# An antibody interface on a hemerythrin-like domain

A phenylalanine projects from a helix of the target, a bacterial hemerythrin-like metal-binding domain-containing protein, toward the loops of an antibody Fv. All structures and effects on binding described here come from a predictive model, not from experiment.

Target sequence: MAIEWRTSYEIGVKQIDMQHKALFDKINDLLEACNSNKGKEEVINTINFLGDYVVTHFADEEKLQRESGYPEYAGHKAAHDKFVKDYESLKTRFEQEGISLNFVFTVNKVIVDWLIKHIGNADKAFGDFLKAKG

Starting Fv: VH: QVQLVQSGAEVKKPGSSVKVSCEASGVTSSLELYSWVRQAPGQGLEWMGGILPNLNLLNYAQKFQGRVTITADGLTSTVYMELSRLRSEDTAVYFCARHPIPSPFMKKSDDIWGQGTMVTVSA VL: DIQMTQSPSSLSASVGDRVTITCRASQSIDLYLNWYQQKPGKAPSLLIFSASKLQSGVPSRFSGSGSGTDFTLTISSLQPEDFATYYCQQTWTPPLTFGQGTKVEIK

Predicted complex (target, then binder):
């Protein structure tokens, strides 16, 4: 099952919307790696690639928030920082202990569901701010 | 459509083992979890364990740890549950079920159950 | 392991009644809860997934609500085919534990 990108996720900032689409593609790569018979190395590689992209995406988004004077920037950045910490902790556990069924459930919650919720809610609120700001 | 067809009813003696099969009409999708669920006569549903066959990842409920073994054969699209050291309280209907890893952002759930296999443990 | 507690264990109701069944988790499971209907001699049938989402083909008289630890299944107007046993199941993390069930009987 793949996570489907929808235009309803768009916030109206071309660079960020393109990055959100790419995030959905990378999430689908992770889900496929977890369904693959290619083993733990493919899962690790996909996790690392997604993580590098997320860090870049968050940095770009935070820069735009600072430059636009977004009043909720501090809270938005705190959510990004917490996600990065949780993500790195999950990655470390995987590297030390390997993949388990409970790890797959945790990836779904910590990474997949969180990112979709964040894009649809917090990033959408930022997009609404930009539209209202003129 | 996908169907799960389980092996037939079994009568077993205490101390023996039973192996129940669950054959899928195979369609691959990402993150397909198989669960084994049992139900003793007049009792509720009890999750025994599950397998994600593509990665051979397993979890067993604590109550069955050490007695249950779940395996999969990708060539035949069949999942197996073996329960050892049977007792009379293991008399139950054993169900297999298949579903994707849950997410609150999914629009529908492909939740499919086998017909159940009665296992009777008696001397 | 996450324990799921249903209430009541059984109830008697008439056709047309509003029926409410509750389910409590021993820790937060967010929206990761399914409701099943089971008729005698049959496999369970999914009614509600993700706490409130209606499975395809399930009548709109069924609804689910709640998040975190407290969840409710409601049948707004009980029909003859709704006399069955109902189970909640948490889908937050394995083992994917069920509640003990609620038998709905005709009065």
């Amino acid at each position: 099952m793949a996570i489907e990108w929808r235009t309803s996720y768009e916030i109206g900032v071309k660079q960020i919307d393109m990055q959100h689409k790419a995030l959905f593609d990378k999430i689908n790569d992770l889900l496929e790696a977890c369904n693959s018979n290619k083993g733990k190395e493919e899962v690790i590689n996909t996790i690392n690639f997604l993580g590098d992209y997320v860090v870049t995406h968050f940095a770009d988004e935070e820069k735009l928030q600072r430059e636009s004077g977004y009043p909720e920037y501090a809270g938005h950045k705190a959510a990004h920082d917490k996600f990065v910490k949780d993500y790195e902790s999950l990655k470390t556990r995987f590297e030390q202990e390997g993949i388990s069924l409970n790890f797959v459930f945790t990836v779904n919650k910590v990474i997949v569901d969180w990112l979709i919720k964040h894009i649809g809610n917090a990033d959408k609120a930022f997009g609404d701010f930009l539209k209202a700001k003129g | 459509q996908v169907q799960l067809v389980q092996s037939g009813a079994e009568v077993k003696k205490p101390g023996s083992s039973v192996k129940v099969s669950c054959e899928a009409s195979g369609v691959t999708s990402s993150l397909e979890l198989y669960s084994w669920v049992r139900q003793a006569p007049g009792q509720g549903l009890e999750w025994m364990g599950g397998i994600l066959p593509n990665l051979n990842l397993l979890n067993y409920a604590q109550k069955f740890q050490g007695r249950v073994t779940i395996t999969a054969d990708g060539l035949t699209s069949t999942v197996y549950m073996e329960l050892s050291r049977l007792r009379s309280e293991d008399t139950a209907v054993y169900f297999c079920a298949r579903h994707p890893i849950p997410s609150p952002f999914m629009k529908k759930s492909d939740d499919i159950w086998g017909q159940g296999t009665m296992v009777t443990v008696s001397a | 392991d996450i324990q799921m507690t249903q209430s009541p264990s059984s109830l008697s109701a008439s056709v047309g009644d509003r029926v409410t069944i509750t389910c409590r988790a021993s820790q937060s499971i967010d929206l990761y809860l399914n409701w099943y209907q089971q008729k005698p001699g049959k496999a369970p049938s999914l009614l509600i997934f993700s706490a409130s989402k209606l499975q395809s083909g399930v009548p709109s008289r069924f609804s689910g609500s709640g998040s975190g630890t407290d969840f409710t299944l409601t049948i707004s107007s009980l029909q003859p085919e709704d006399f069955a046993t109902y189970y909640c199941q948490q889908t937050w993390t394995p083992p994917l534990t069920f509640g003990q069930g609620t038998k709905v009987e005709i009065k």

Binder residues carry H: or L: for the heavy or light chain, and target residues have no prefix. Numbering is sequential along each chain rather than by an antibody scheme.

That phenylalanine, Phe105, forms a hydrophobic patch with Leu101 and Val104, bordered by Asn102. Further along lie the polar Asn108, Lys109, Asp113 and Lys117, while a neighbouring helix ends in a loop at Asn35 and Ser36. Each design is compared with its parent sequence, the best one up to that point.

## The hydrophobic patch and its borders

The first design, H:S29Y/H:S30W/L:T93L, enlarges three small residues. H:Ser30 rests on Asn35, H:Ser29 grazes Met1, and L:Thr93 brushes Asn102, Phe105 and Lys109. The combination is predicted to be neutral and is not kept. The leucine packs against Asn102 and Phe105, but neither aromatic ring finds a firm partner, which may explain why the added bulk brings nothing.

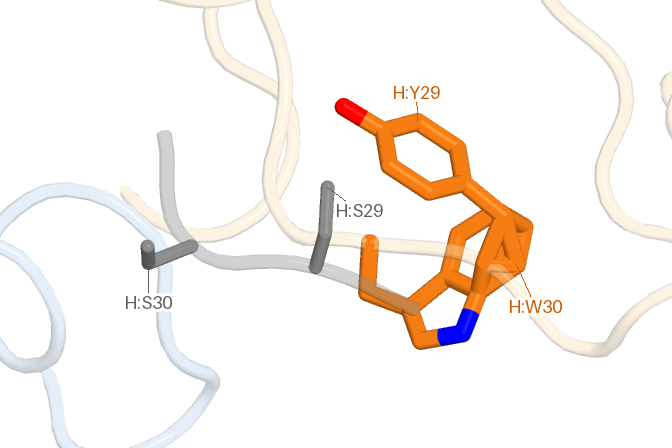
H:S30W and H:S29Y, with the old binder laid onto the new pose, old side chains gray and new ones orange; no target residue, blue in other close-ups, is near enough to draw. Here and below, any dashes link polar atoms that lie close in one sampled model; the text goes by what most predictions agree on, which may be fewer bonds.

H:S30Y/H:I101V/L:P94V reaches into the patch. Besides the serine at Asn35, it replaces H:Ile101, which contacts Val104, Phe105 and Asn108, and L:Pro94, which lies against Leu101, Asn102 and Phe105. This design ranks lower. H:Val101 retains only Phe105, and Asn102 loses its hydrogen bonds to the backbone at L:94 and to H:Asn59. The proline ring plausibly holds its loop in a bonding geometry, although shortening the isoleucine could also matter.

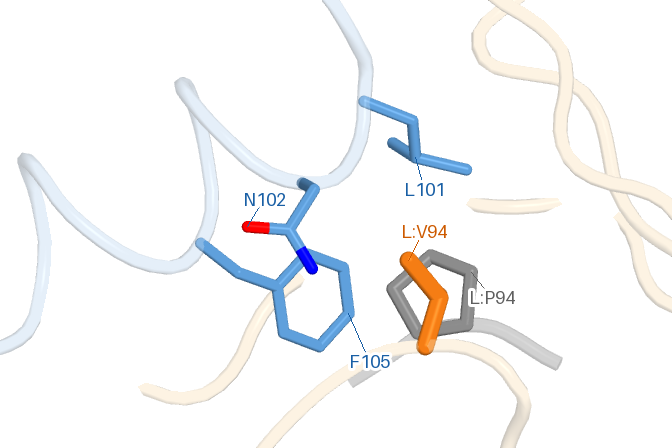
L:P94V beside Leu101, Asn102 and Phe105.

In H:S30G/H:L57M/L:P94E, the same serine and proline change along with H:Leu57, which covers Ile99, Ser100 and Leu101. The modelled interaction gets much weaker. Methionine keeps the leucine's contacts and adds Val104, but the hydrogen bonds to Asn102 vanish again. Placing a carboxylate against Leu101 and Phe105 probably adds a desolvation cost. As in the previous design, a new salt bridge between L:Asp30 and Lys117 fails to compensate.

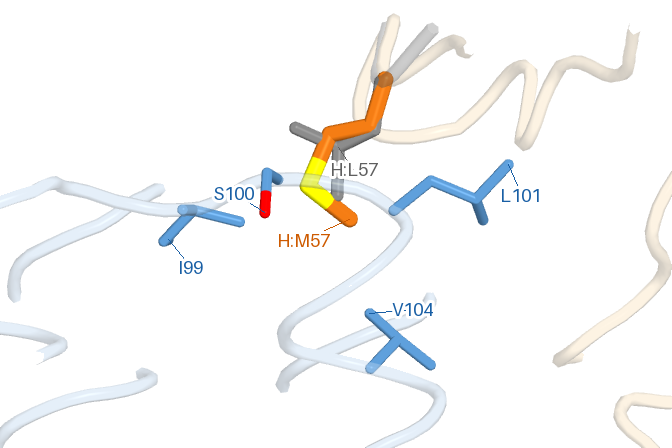
H:L57M with Ile99, Ser100, Leu101 and Val104.

Two leucines change in H:L52G/L:L96K: H:Leu52 sits on Leu101 and Val104, and L:Leu96 on Phe105. The design comes out far behind in the prediction. The pose shifts, glycine makes no stable contact, and the lysine bonds to the backbone of Lys133, while H:Asn59 lets go of Leu101 and Asn102. Loss of nonpolar cover over the patch is the likely cause.

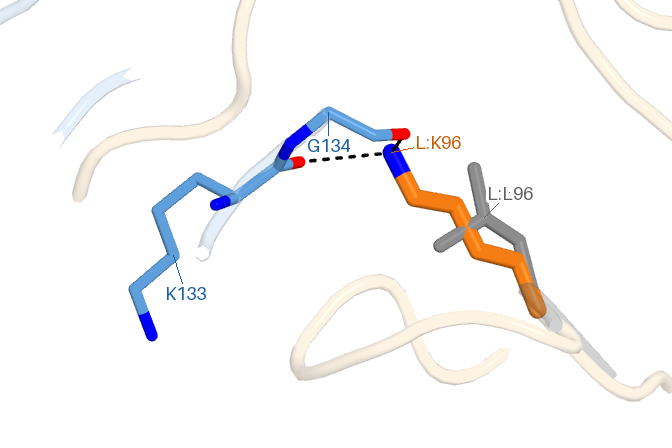
L:L96K near Lys133 and Gly134, with the old binder laid onto the new pose.

H:S29K/H:S30R/H:F105Y alters the serines near Met1 and Asn35, together with H:Phe105, which leans on Asp113 and Lys117. The ranking is essentially unchanged. Tyrosine contacts Asp113 and Ile116, the basic side chains only skim the target, and H:Asn54 gains a bond to the Ser36 backbone as H:Leu52 loses Val104. These gains and losses may cancel.

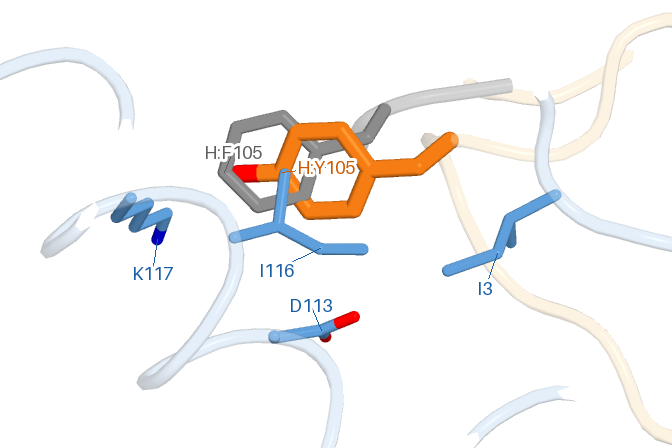
H:F105Y among Ile3, Asp113, Ile116 and Lys117.

H:G50R/L:Y32A replaces a glycine that just reaches Leu101 and a tyrosine that lies along Lys109 and hydrogen-bonds to Asp113. The pair is predicted to be strongly deleterious. No reliable pose emerges, so the new contacts cannot be read. Arginine may crowd the patch, and alanine cannot supply the tyrosine's hydrogen bond. The starting Fv remains the parent sequence.

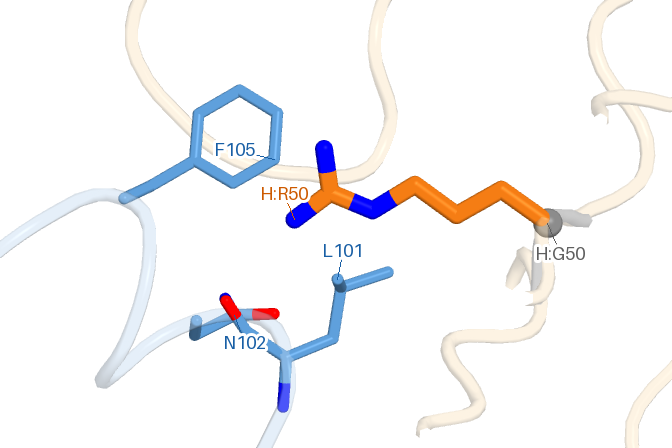
H:G50R laid onto the earlier design's pose, with Leu101, Asn102 and Phe105.

## The Ser36 loop and the Asp113 flank

H:L55F/L:W92Y changes a leucine that contacts Cys34 and Asn35, and a tryptophan that meets Lys109 through packing and a backbone hydrogen bond. The design comes out ahead in the prediction and becomes the parent sequence. H:Phe55 extends the packing to Glu32, and its backbone hydrogen-bonds to Ser36, whereas L:Tyr92 preserves the existing contacts. A closer fit at the Ser36 loop seems the likelier explanation, though neither change is tested alone.

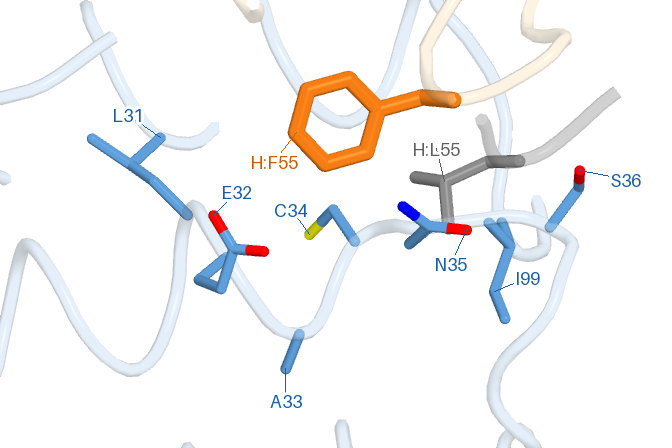
H:L55F with the stretch from Leu31 to Ser36, and Ile99.

H:P102I/H:F105G/H:D111N falls entirely within CDR-H3. H:Pro102 contacts Phe105 and bonds through its backbone to Asn108, H:Phe105 now covers Asp113, Ile116 and Lys117, and H:Asp111 has no stable target contact. Together the changes are predicted to strengthen binding, and all three are carried forward. Yet isoleucine and glycine only graze the target, and the asparagine stays clear of it. H:Leu52 regains Val104 and H:Leu31 moves from Met1 to Ala2, but the contacts do not really explain the gain. A more flexible loop may let the rest of the interface settle.

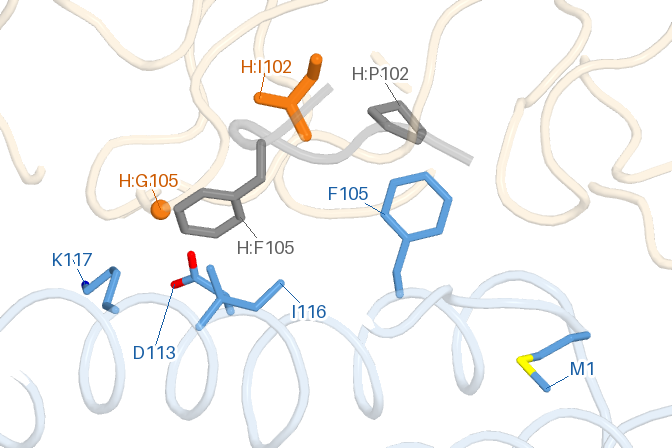
H:P102I and H:F105G with the target's Met1, Phe105, Asp113, Ile116 and Lys117.

H:L58T/H:H99Q exchanges a leucine at the fringe of Leu101 and a histidine with no steady partner on the target. It ranks level with the parent sequence, which is retained. Threonine is just as marginal and glutamine just as detached, suggesting that neither side chain contributes much directly.

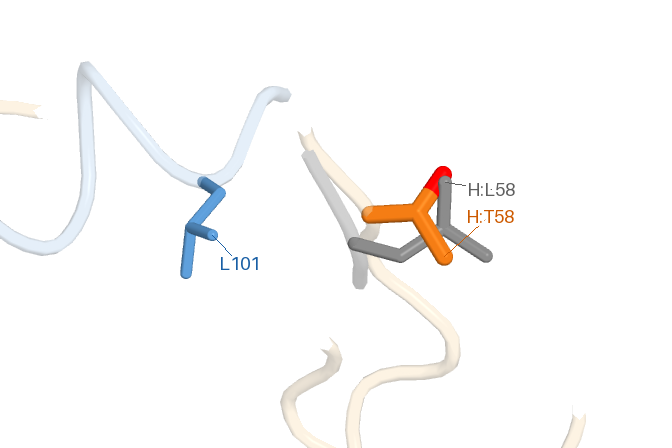
H:L58T next to Leu101.

In H:I102Y/H:G105L/L:T91S, each outgoing residue touches the target lightly: H:Ile102 at Asn108, H:Gly105 at Asp113 and Lys117, and L:Thr91 at Phe105. This design ranks far lower. Leucine packs against Ile116, while tyrosine and serine remain in glancing contact. No lost contact accounts for the drop, but larger side chains could restrict the shape of CDR-H3.

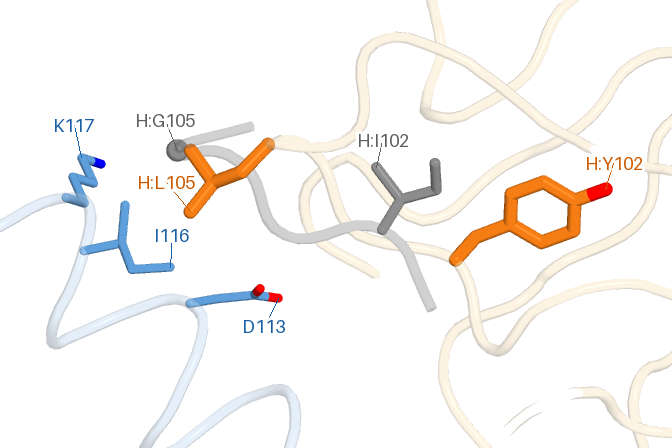
H:G105L and H:I102Y with Asp113, Ile116 and Lys117.

H:F55L/H:G105Y/L:T93S changes that glycine again, along with the lightly engaged L:Thr93 and with H:Phe55, which in this parent sequence rests on Ala2 and Leu31 and bonds to the Ser36 backbone. Binding is predicted to weaken sharply. H:Leu55 returns to Cys34 and Asn35 without the Ser36 bond, the serine stays peripheral, and H:Tyr105 spreads over Asp113, Ile116 and Lys117. Both the looser hold on Ser36 and the renewed bulk in CDR-H3 may contribute.

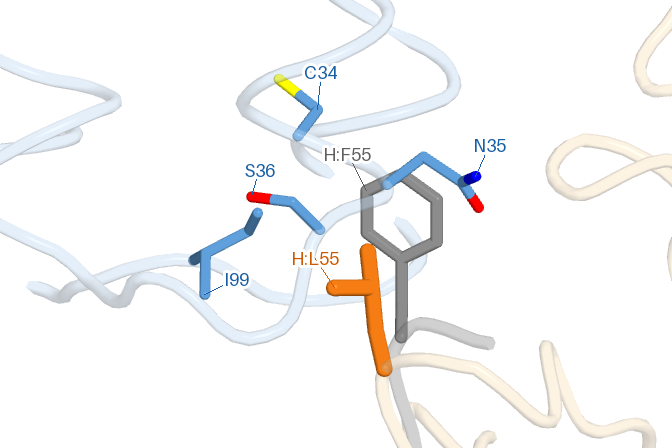
H:F55L with Cys34, Asn35, Ser36 and Ile99, the old binder laid onto the new pose.

## Polar contacts around the rim

H:N59M/H:P104H/L:Y32E involves H:Asn59, which touches Leu101 and bonds to Asn102, H:Pro104, which rests on Asp113, and L:Tyr32, which spans Lys109 and Asp113. The modelled interaction becomes far weaker. Histidine extends to Ile116 and Lys117, and glutamate forms a salt bridge with Lys109, but its charge also lies close to Asp113, where tyrosine had made a hydrogen bond. Methionine keeps only Leu101, and L:Pro94 loses its bond to Asn102 too. Repulsion and lost hydrogen bonds probably outweigh the new ion pair.

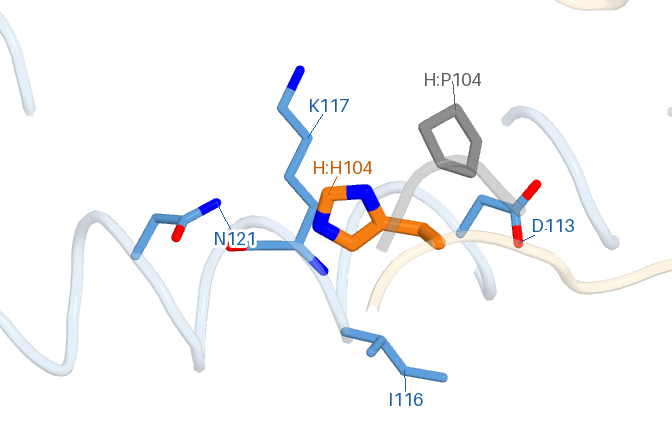
H:P104H with Asp113, Ile116, Lys117 and Asn121.

H:F55L/H:S103P/L:Y92F replaces the phenylalanine at Ala2, Leu31 and Ser36, a serine hydrogen-bonded to Asp113, and the tyrosine on Lys109. The set is predicted to be deleterious. L:Phe92 preserves the Lys109 contacts, but leucine lies on Cys34 without bonding to Ser36, and proline meets Val112 instead of Asp113. The missing heavy-chain hydrogen bonds are a plausible reason.

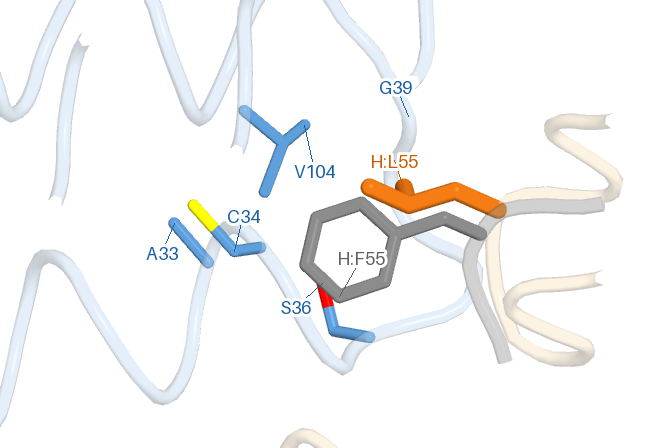
H:F55L with Ala33, Cys34, Ser36, Gly39 and Val104, the old binder laid onto the new pose.

H:N56G/H:L58T changes residues that brush Ser36 and Leu101, respectively. The predicted effect is neutral, and the parent sequence stands. Glycine gains a backbone hydrogen bond to Ser36 while threonine stays marginal, so an extra bond at this edge apparently adds little.

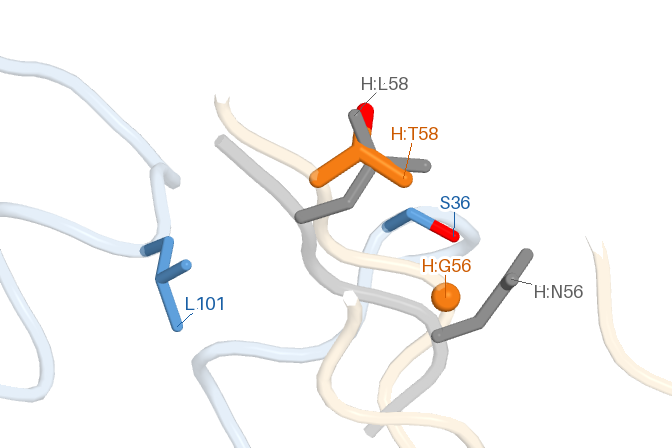
H:N56G and H:L58T with Ser36 and Leu101.

## The interface as a whole

The best design carries H:L55F/H:P102I/H:F105G/H:D111N/L:W92Y. It ranks far higher than the starting Fv, and its interface is predicted with confidence.

Final Fv: VH: QVQLVQSGAEVKKPGSSVKVSCEASGVTSSLELYSWVRQAPGQGLEWMGGILPNFNLLNYAQKFQGRVTITADGLTSTVYMELSRLRSEDTAVYFCARHPIISPGMKKSDNIWGQGTMVTVSA VL: DIQMTQSPSSLSASVGDRVTITCRASQSIDLYLNWYQQKPGKAPSLLIFSASKLQSGVPSRFSGSGSGTDFTLTISSLQPEDFATYYCQQTYTPPLTFGQGTKVEIK

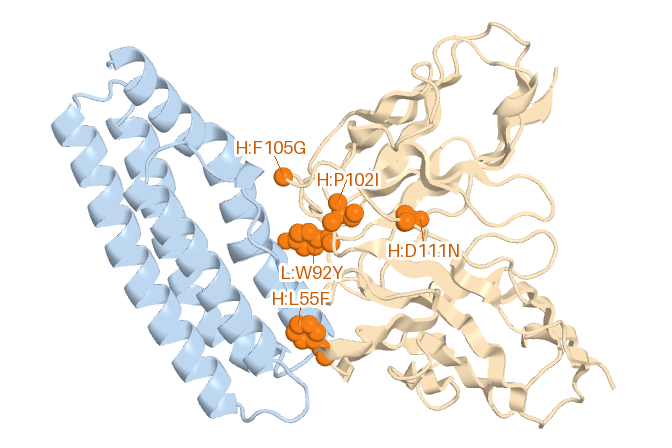
The whole final complex, with the target pale blue, the binder pale orange and side chains that differ from the start as orange spheres.

Because every design combines changes, preferences at single positions remain inferences. The predictions favor nonpolar cover over Leu101, Val104 and Phe105, supplied by H:Leu33, H:Leu52, H:Leu57, H:Ile101, L:Pro94 and L:Leu96. Around it they favor uncharged hydrogen-bonding partners: H:Asn59 and the L:Pro94 backbone for Asn102, and H:Ser103 and L:Tyr32 for Asp113. An aromatic residue at L:92 suits Lys109, phenylalanine at H:55 accompanies backbone bonding to Ser36, and CDR-H3 fares best with isoleucine at H:102 and glycine at H:105.

The predictions disfavor charges beside the hydrophobic patch at H:50, L:94 or L:96, an acidic side chain near Asp113, and bulk restored at H:105. Additional contacts at the margins bring little expected benefit, particularly when the hydrogen bonds to Asn102 or Asp113 are given up.